Researcher: The target is a bacterial DUF523 domain-containing protein.

Target sequence: MEKILISACLIGKNVRYDGENVKLKSSIIERWLTEDRLVPVCPEVEGGLAVPRPPAEIVWGSGEDILDGKSLIRNRAGKDVTEYYLRGSQTGLETARRNHIKIAVLKTRSPACGLYEIYDGSFSRNLKPGKGVFTALLIRHGIKIFTESELNEALEYLRVLEVRKIHKKQYEI

Starting binder sequence: DKELIKIINEIIEKLLDIALEMFEQRNKRGKKSGSDEIDEIIIEFMIDIIEMLLPLQKKLQEELKQ

Predicted structure:
Amino acid sequence: MEKILISACLIGKNVRYDGENVKLKSSIIERWLTEDRLVPVCPEVEGGLAVPRPPAEIVWGSGEDILDGKSLIRNRAGKDVTEYYLRGSQTGLETARRNHIKIAVLKTRSPACGLYEIYDGSFSRNLKPGKGVFTALLIRHGIKIFTESELNEALEYLRVLEVRKIHKKQYEI
Amino acid sequence: DKELIKIINEIIEKLLDIALEMFEQRNKRGKKSGSDEIDEIIIEFMIDIIEMLLPLQKKLQEELKQ
Repeated sequence: MEKILISACLIGKNVRYDGENVKLKSSIIERWLTEDRLVPVCPEVEGGLAVPRPPAEIVWGSGEDILDGKSLIRNRAGKDVTEYYLRGSQTGLETARRNHIKIAVLKTRSPACGLYEIYDGSFSRNLKPGKGVFTALLIRHGIKIFTESELNEALEYLRVLEVRKIHKKQYEI
Repeated sequence: DKELIKIINEIIEKLLDIALEMFEQRNKRGKKSGSDEIDEIIIEFMIDIIEMLLPLQKKLQEELKQ
């Protein structure tokens, strides 16, 4: 059975900067919970950030620039929190490897988990195209990323992975 | 029949390769577009075909081992 890495806040964990969650109401999520398929992750908390905490944004560029050491992540209080995000992203990657993760569902717009857009570092609710640092790390390691608004697409990709796995087992030798 | 098993395997592998490539191209395009809906229909069709072929492949392989 293929396991799915998922942002913990999407399944009701109170790990967001404000101490809340964004639990999804979805029959797909309920099914995956029943199947014990979901592996929750929160790079910020696993990297040592508190709950609650000041919100953070990537100062310039995107998650790739954070991985390459060319940019940083600053919280609203002005503190550089980049090492927390890097440490948590690496921990999350190890969790993904341990569970043989090929697919992840991550929270959009987060400096760790954003896929299509991230906040621009101005703390003014301005969005720009870009990926979070954890998302960028997972993509570098071949993991397919979907947002909370792409659960049907994630389910289709999961079906492809599952039938490929059945085929490999049947055709071996 | 070994040749039939080989043909079915090749069909399944090609359908899997196409479906995975379509996901890669969708991801590179970013947000959903009208072509993403057509891709979705095509992917579902290919998966349905694979799911029909897998039991046949299993049955033929079991018969070959007898």

Modeller: All structures and outcomes here are computed predictions, unverified by measurement.

Researcher: The binder's Glu51, in helix 2, forms a salt bridge with target Arg159 and rests against target Val163. True or false: Glu51Phe would favor binding.

Modeller: False; it is predicted to disfavor binding. The ring still touches Val163 but cannot pair with Arg159, and losing that charge pair probably explains the drop. The starting design remains the current lead.

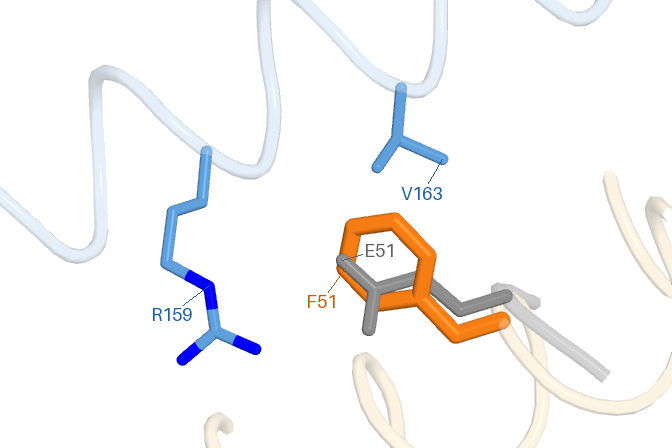
Glu51Phe beside target Arg159 and Val163, with the old side chain gray, the new one orange and target residues blue. Throughout, dashed lines are the polar contacts of just the one model drawn; the text goes by what most predictions agree on, which may be fewer bonds.

Researcher: Asn27 in helix 1 touches target Lys144, loop residue Lys32 pairs with target Glu153, and Glu44 in helix 2 pairs with target Arg159 while lying near target Glu156. Does Asn27Pro/Lys32Glu/Glu44Leu make a better or a worse binder?

Modeller: Neither; predicted binding stays comparable, and the changes are dropped. Pro27 only grazes target Tyr116, Glu32 has no lasting partner, and Leu44 lies against Glu156. Relieving repulsion at position 44 may offset the lost salt bridges.

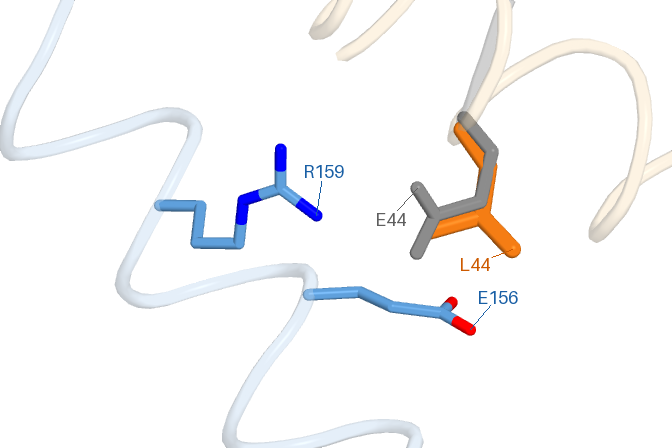
Glu44Leu with target Glu156 and Arg159.

Researcher: In helix 1, Phe23 sits against target Phe146, Glu156 and Tyr157, its backbone hydrogen-bonded to target Lys144, which Glu24 brushes. In helix 2, Glu44 pairs with target Arg159 and Ile50 meets target Val163. True or false: Phe23His/Glu24Val/Glu44Ser/Ile50His weakens binding.

Modeller: True, it is predicted to weaken, so the current lead stands. The binder shifts: His23 bonds to Lys144 and keeps Tyr157 but leaves Phe146 and Glu156. Val24 meets target Gly142 and Lys144, Ser44 disengages, and His50 stays on Val163. Poorer aromatic packing and the lost salt bridge could both contribute.

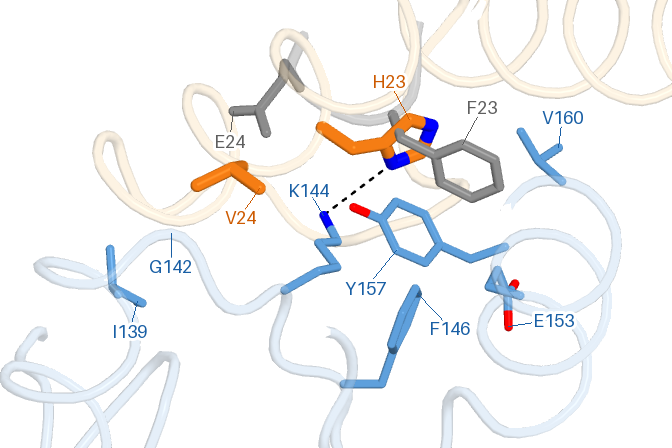
Phe23His/Glu24Val with target Ile139, Gly142, Lys144, Phe146, Glu153, Tyr157 and Val160.

Researcher: Asn27 leans on target Lys144. What happens to binding in the Asn27Asp mutant?

Modeller: It is predicted to go up. Aspartate is almost the same shape, so it keeps the contact, and its negative charge adds a salt bridge to Lys144, the likely source of the gain. This mutant becomes the current lead.

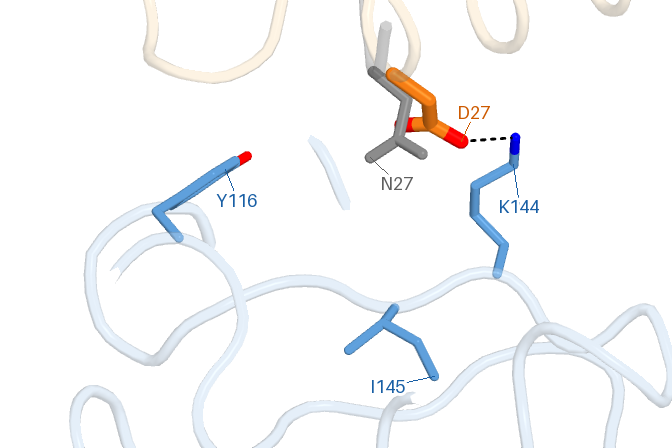
Asn27Asp with target Tyr116, Lys144 and Ile145.

Researcher: Ile5 in helix 1 touches target Tyr171, Lys32 pairs with target Glu153, and Gln57 in helix 2 hydrogen-bonds to target His167 and Gln170. Predict the effect of Ile5Gln/Lys32Arg/Gln57Ile on complex formation.

Modeller: It is predicted to be disfavored, and the mutant is set aside. Arg32 preserves the salt bridge, but Gln5 leaves Tyr171 and Ile57 merely skims Gln170. An isoleucine side chain cannot hydrogen-bond, which may compound the packing lost at position 5.

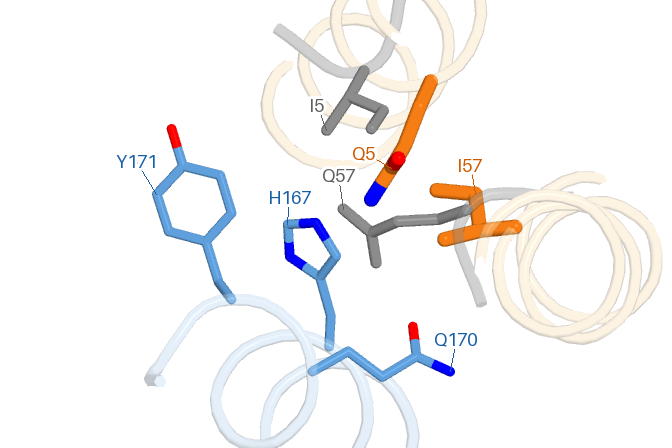
Gln57Ile/Ile5Gln with target His167, Gln170 and Tyr171.

Researcher: In helix 1, Asn9 bonds to target His167 and touches target Tyr171, Leu16 lies along target Arg164, and Glu24 now pairs with target Lys144. Lys58 in helix 2 meets target Gln170. True or false: Asn9Asp/Leu16Arg/Glu24Arg/Lys58His would favor binding over the current lead.

Modeller: False; predicted binding is far worse, and nothing is kept. The binder cannot be placed reliably, so its new contacts are unknown. One plausible cause is repulsion, since the new arginines would face the positive Arg164 and Lys144.

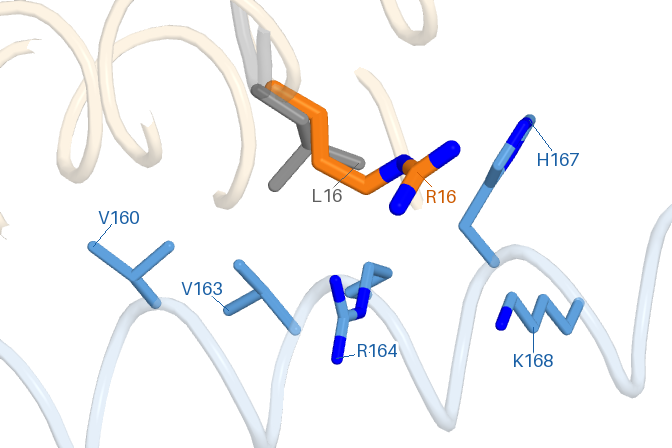
Leu16Arg laid onto the earlier design's pose, with target Val160, Val163, Arg164, His167 and Lys168.

Researcher: Leu54 in helix 2 nestles among target Val163, Ile166 and His167, its backbone bonded to target Gln170. Gln57 bonds to His167 and Gln170, Ile12 in helix 1 touches His167, and Lys32 pairs with target Glu153. Is Ile12Met/Lys32Arg/Leu54Val/Gln57Ser better or worse?

Modeller: A much worse binder, by prediction, so the current lead stays. Met12 still meets His167, but Val54 hardly reaches its neighbors, and Arg32 and Ser57 hold no stable contact. The shorter side chains at 54 and 57 probably fail to span the gap between binder and target helices.

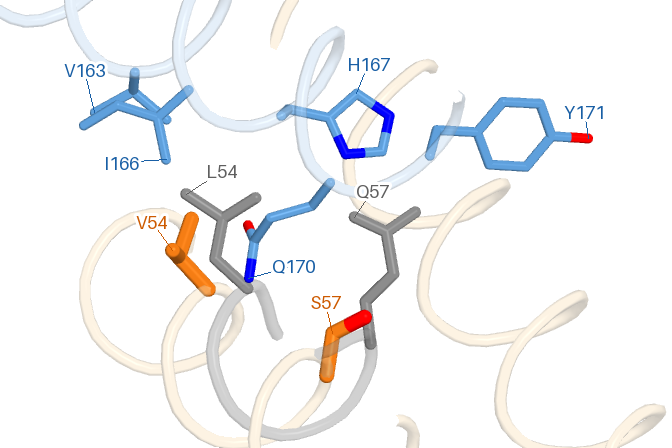
Leu54Val/Gln57Ser with target Val163, Ile166, His167, Gln170 and Tyr171.

Researcher: Lys31, in the binder's loop, touches target Tyr116 and pairs with target Glu117. True or false: Lys31Met makes a weaker binder.

Modeller: False; modelled binding barely shifts, and the change is not adopted. Met31 loses the salt bridge and only brushes Tyr116, suggesting that these loop contacts contribute little.

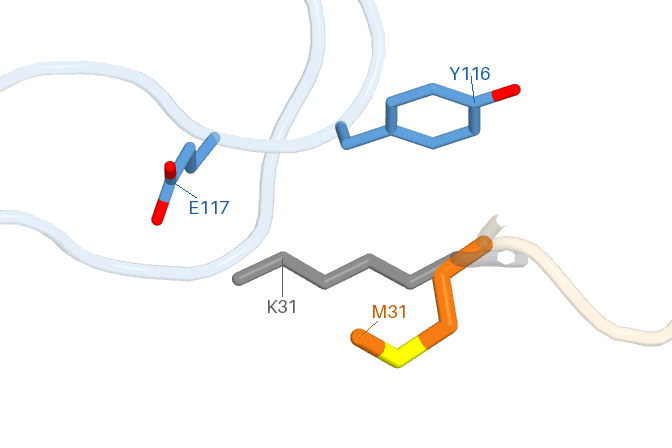
Lys31Met with target Tyr116 and Glu117.

Researcher: Ala19 in helix 1 touches target Val160, and Lys31 has those same loop contacts. In helix 2, Glu40 sits against the like-charged target Glu153, and Gln61 bonds to the backbone of target Gln170. What happens with Ala19Leu/Lys31Pro/Glu40Leu/Gln61His?

Modeller: Binding is expected to rise, and this becomes the current lead. Leu40 fits against target Asn152, Glu153 and Glu156. Leu19 stays on Val160, Pro31 touches target Tyr116, and His61 grazes target Gln170 and Ile173. Replacing an acid beside an acidic patch plausibly helps, though no single change can take the credit.

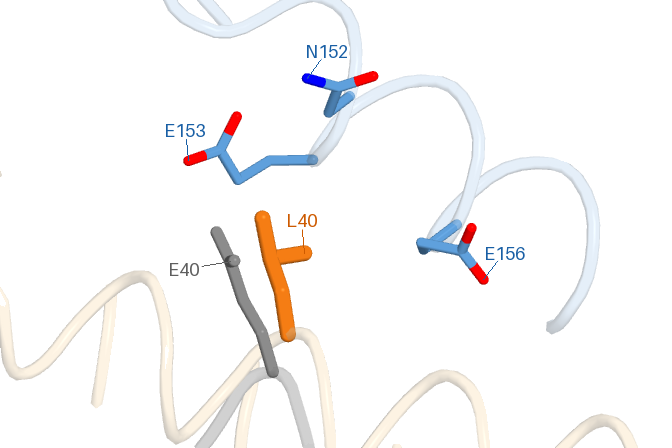
Glu40Leu with target Asn152, Glu153 and Glu156.

Researcher: Glu51 still pairs with target Arg159 and touches target Val163. Predict how Glu51Pro affects complex formation.

Modeller: It is predicted to be strongly disfavored, and the change is discarded. No dependable bound arrangement emerges. Proline removes the charge and lacks the backbone hydrogen a helix needs, so it probably also distorts helix 2.

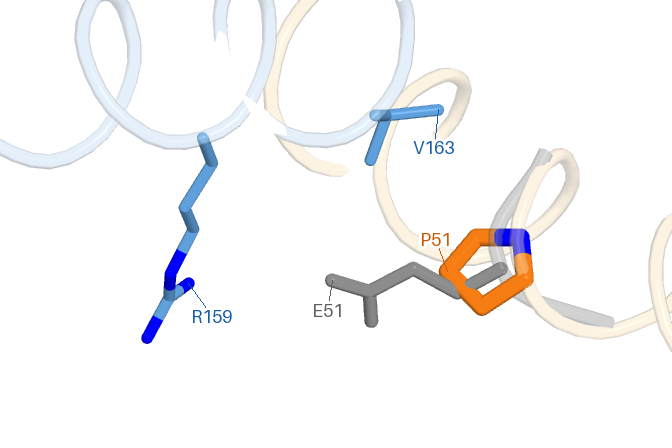
Glu51Pro with target Arg159 and Val163.

Researcher: Leu19 rests on target Val160. True or false: reverting it with Leu19Ala would favor binding.

Modeller: False; predicted binding is essentially unaffected, and Leu19 stays. Alanine scarcely reaches Val160, so the extra bulk at 19 seems unnecessary for the earlier gain.

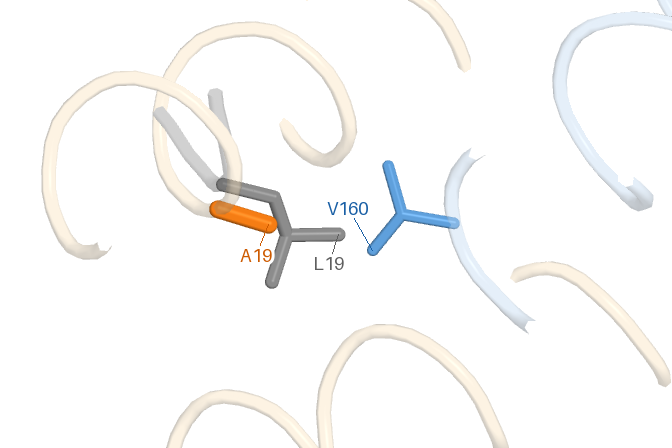
Leu19Ala with target Val160.

Researcher: Ile12 touches target His167, Phe23 contacts target Phe146, Glu156 and Tyr157, and Ile43 in helix 2 also meets Glu156. Does Ile12Val/Phe23Gln/Ile43Leu give a better or a worse binder?

Modeller: A far worse one in the predictions, so it is dropped. Val12 and Leu43 keep their partners, but Gln23 leaves Phe146 and makes only glancing contacts. The binder's Glu24 and Arg26 also lose salt bridges. Removing the ring is the likeliest cause, although it is not isolated here.

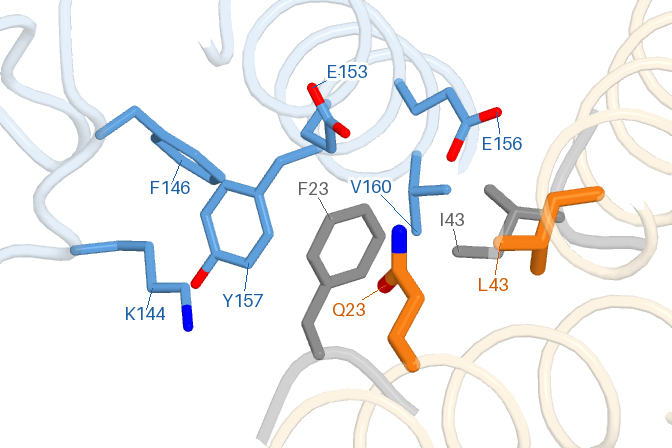
Phe23Gln/Ile43Leu with target Lys144, Phe146, Glu153, Glu156, Tyr157 and Val160.

Researcher: Leu20 in helix 1 touches target Val160, Asp27 pairs with target Lys144, and Glu44 lies near target Glu156. True or false: Leu20Glu/Asp27Gln/Glu44Lys weakens binding.

Modeller: False; it is predicted to strengthen, making this the current lead. Glu20 hydrogen-bonds to target Tyr157 and pairs with target Arg164. Gln27 trades the salt bridge for a bond to the backbone of target Ile145, and Lys44 rests on Glu156. Better charge matching at 20 and 44 may outweigh the lost pair.

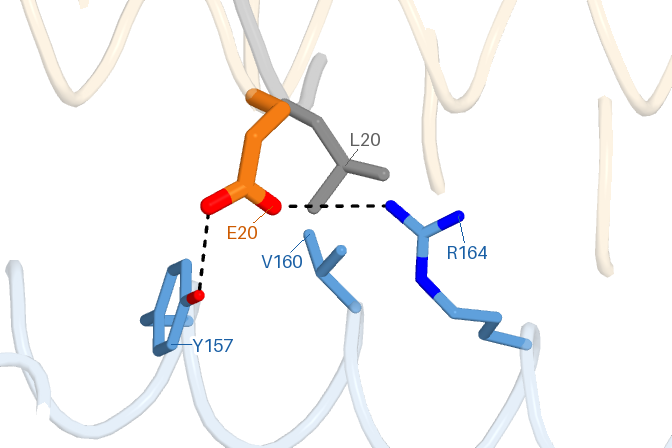
Leu20Glu with target Tyr157, Val160 and Arg164.

Researcher: Phe23 now contacts target Phe146, Glu153, Glu156 and Tyr157, Glu24 pairs with target Lys144, and Ile50 touches target Val163. What happens to binding in Phe23Gln/Glu24Met/Ile50Val?

Modeller: It is expected to fall sharply, so the current lead holds. Gln23 retains only Tyr157, Met24 cannot form the salt bridge, and Val50 stays on Val163. The binder's Glu20 also loses Tyr157. This again suggests that the ring matters, though the other changes may share the blame.

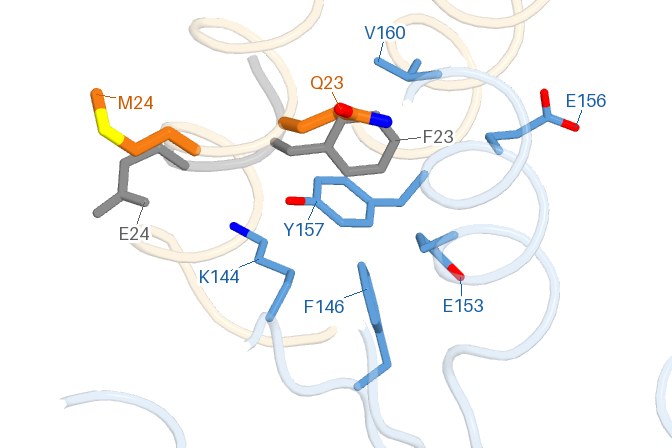
Phe23Gln/Glu24Met with target Lys144, Phe146, Glu153, Glu156, Tyr157 and Val160.

Researcher: Asn9 lies against target His167 and Tyr171. Predict the effect of Asn9Arg on complex formation.

Modeller: It is predicted to be about unchanged, and Asn9 stays. Arginine touches the same residues, while the binder's Gln57 moves a hydrogen bond from target Gln170 to Tyr171. The site seems to have room for a longer side chain without rewarding it.

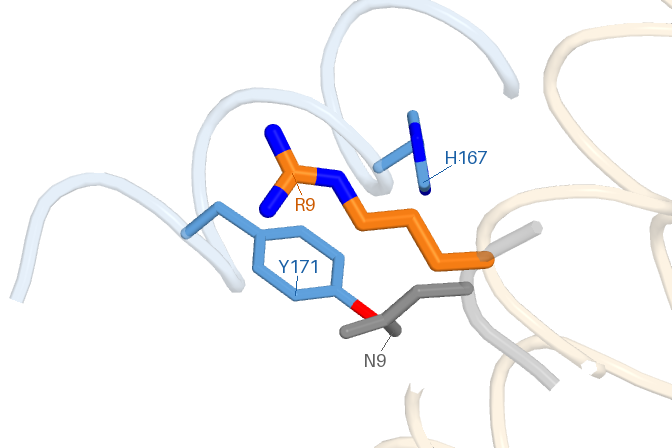
Asn9Arg with target His167 and Tyr171.

Researcher: Asn9 has those same neighbors, Glu13 in helix 1 bonds to target His167, and Leu54 contacts target Val163, Ile166, His167 and Gln170. True or false: Asn9Arg/Glu13Asp/Leu54Gln would favor binding.

Modeller: False; computed binding is comparable, and the mutant is not kept. Arg9 retains its contacts, Asp13 bonds to target His167 and Tyr171, and Gln54 touches Val163 and Ile166 while bonding to the Val163 backbone. The binder's Gln57 loses its hydrogen bonds, but the new ones may compensate, and glutamine at 54 seems to have the reach that valine lacks.

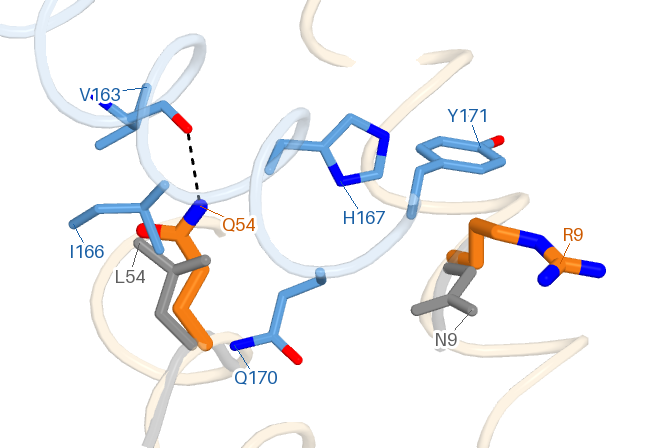
Leu54Gln/Asn9Arg with target Val163, Ile166, His167, Gln170 and Tyr171.

Researcher: His61 rests on target Ile173. Is the reversion His61Gln better or worse?

Modeller: Neither; predicted binding is similar, and His61 stays. Glutamine regains its bond to the backbone of target Gln170, apparently an even trade for the lost packing.

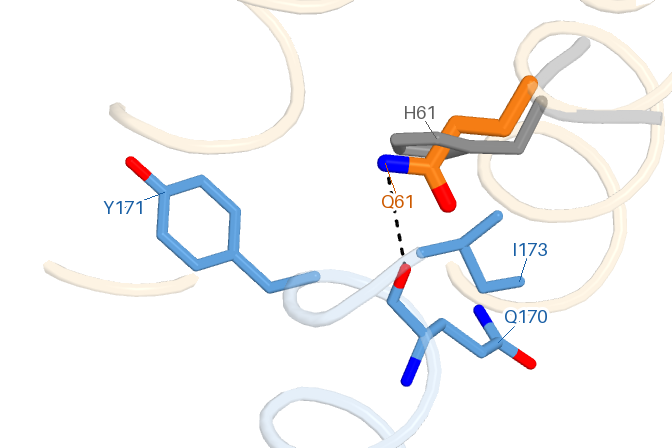
His61Gln with target Gln170, Tyr171 and Ile173.

Researcher: Ile12 touches target His167, Glu20 engages target Tyr157 and Arg164, Glu24 pairs with target Lys144, and Leu40 meets target Glu153 and Glu156. True or false: Ile12Leu/Glu20Val/Glu24Asp/Leu40Phe weakens binding.

Modeller: True, it is predicted to weaken, and the changes are dropped. Leu12, Asp24 and Phe40 keep their partners, whereas Val20 only skims target Val160 and Arg164. Losing the polar interactions of Glu20 is the most plausible explanation.

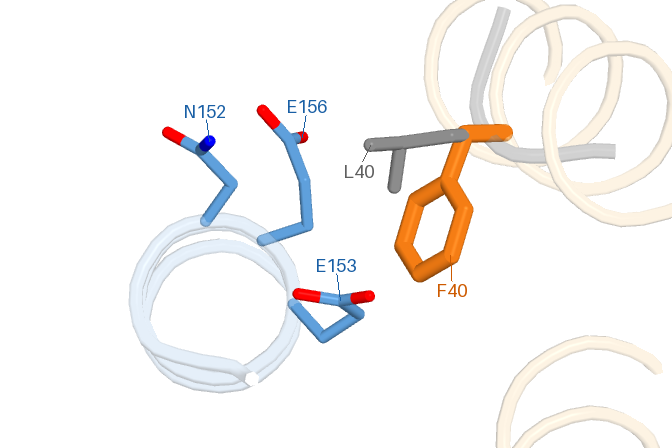
Leu40Phe with target Asn152, Glu153 and Glu156.

Researcher: Which design is best overall?

Modeller: The current lead, predicted to bind far better than the starting design, with a confidently modelled interface. It carries Ala19Leu/Leu20Glu/Asn27Gln/Lys31Pro/Glu40Leu/Glu44Lys/Gln61His.

Its sequence: DKELIKIINEIIEKLLDILEEMFEQRQKRGPKSGSDEIDLIIIKFMIDIIEMLLPLQKKLHEELKQ

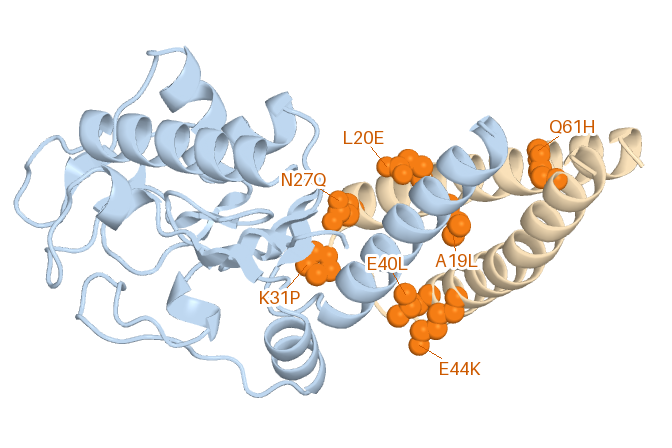
The whole final complex, with the target pale blue, the binder pale orange and side chains that differ from the start as orange spheres.

Researcher: What does this target want from a binder?

Modeller: The predictions favor an aromatic ring at binder position 23, against target Phe146 and Tyr157, and nonpolar side chains at 47, 50 and 54 along target Val160, Val163 and Ile166. Glutamine also seems tolerable at 54.

Around that core, they favor matched charges: acids at 20, 24, 48 and 51 facing target Arg164, Lys144 and Arg159, and neutral or positive residues at 26, 40 and 44 beside target Glu153 and Glu156. Position 27 suits aspartate or glutamine, and 57 suits a long hydrogen-bonding side chain. Much of this rests on combined changes; only the acids at 27 and 51 are supported by single ones. Positions 9, 19, 31 and 61 appear more forgiving.

The predictions argue against removing the phenyl ring at 23, shortening 54 and 57 together, placing arginines opposite the target's positive residues, and replacing the acid at 51, especially with a helix-breaking proline.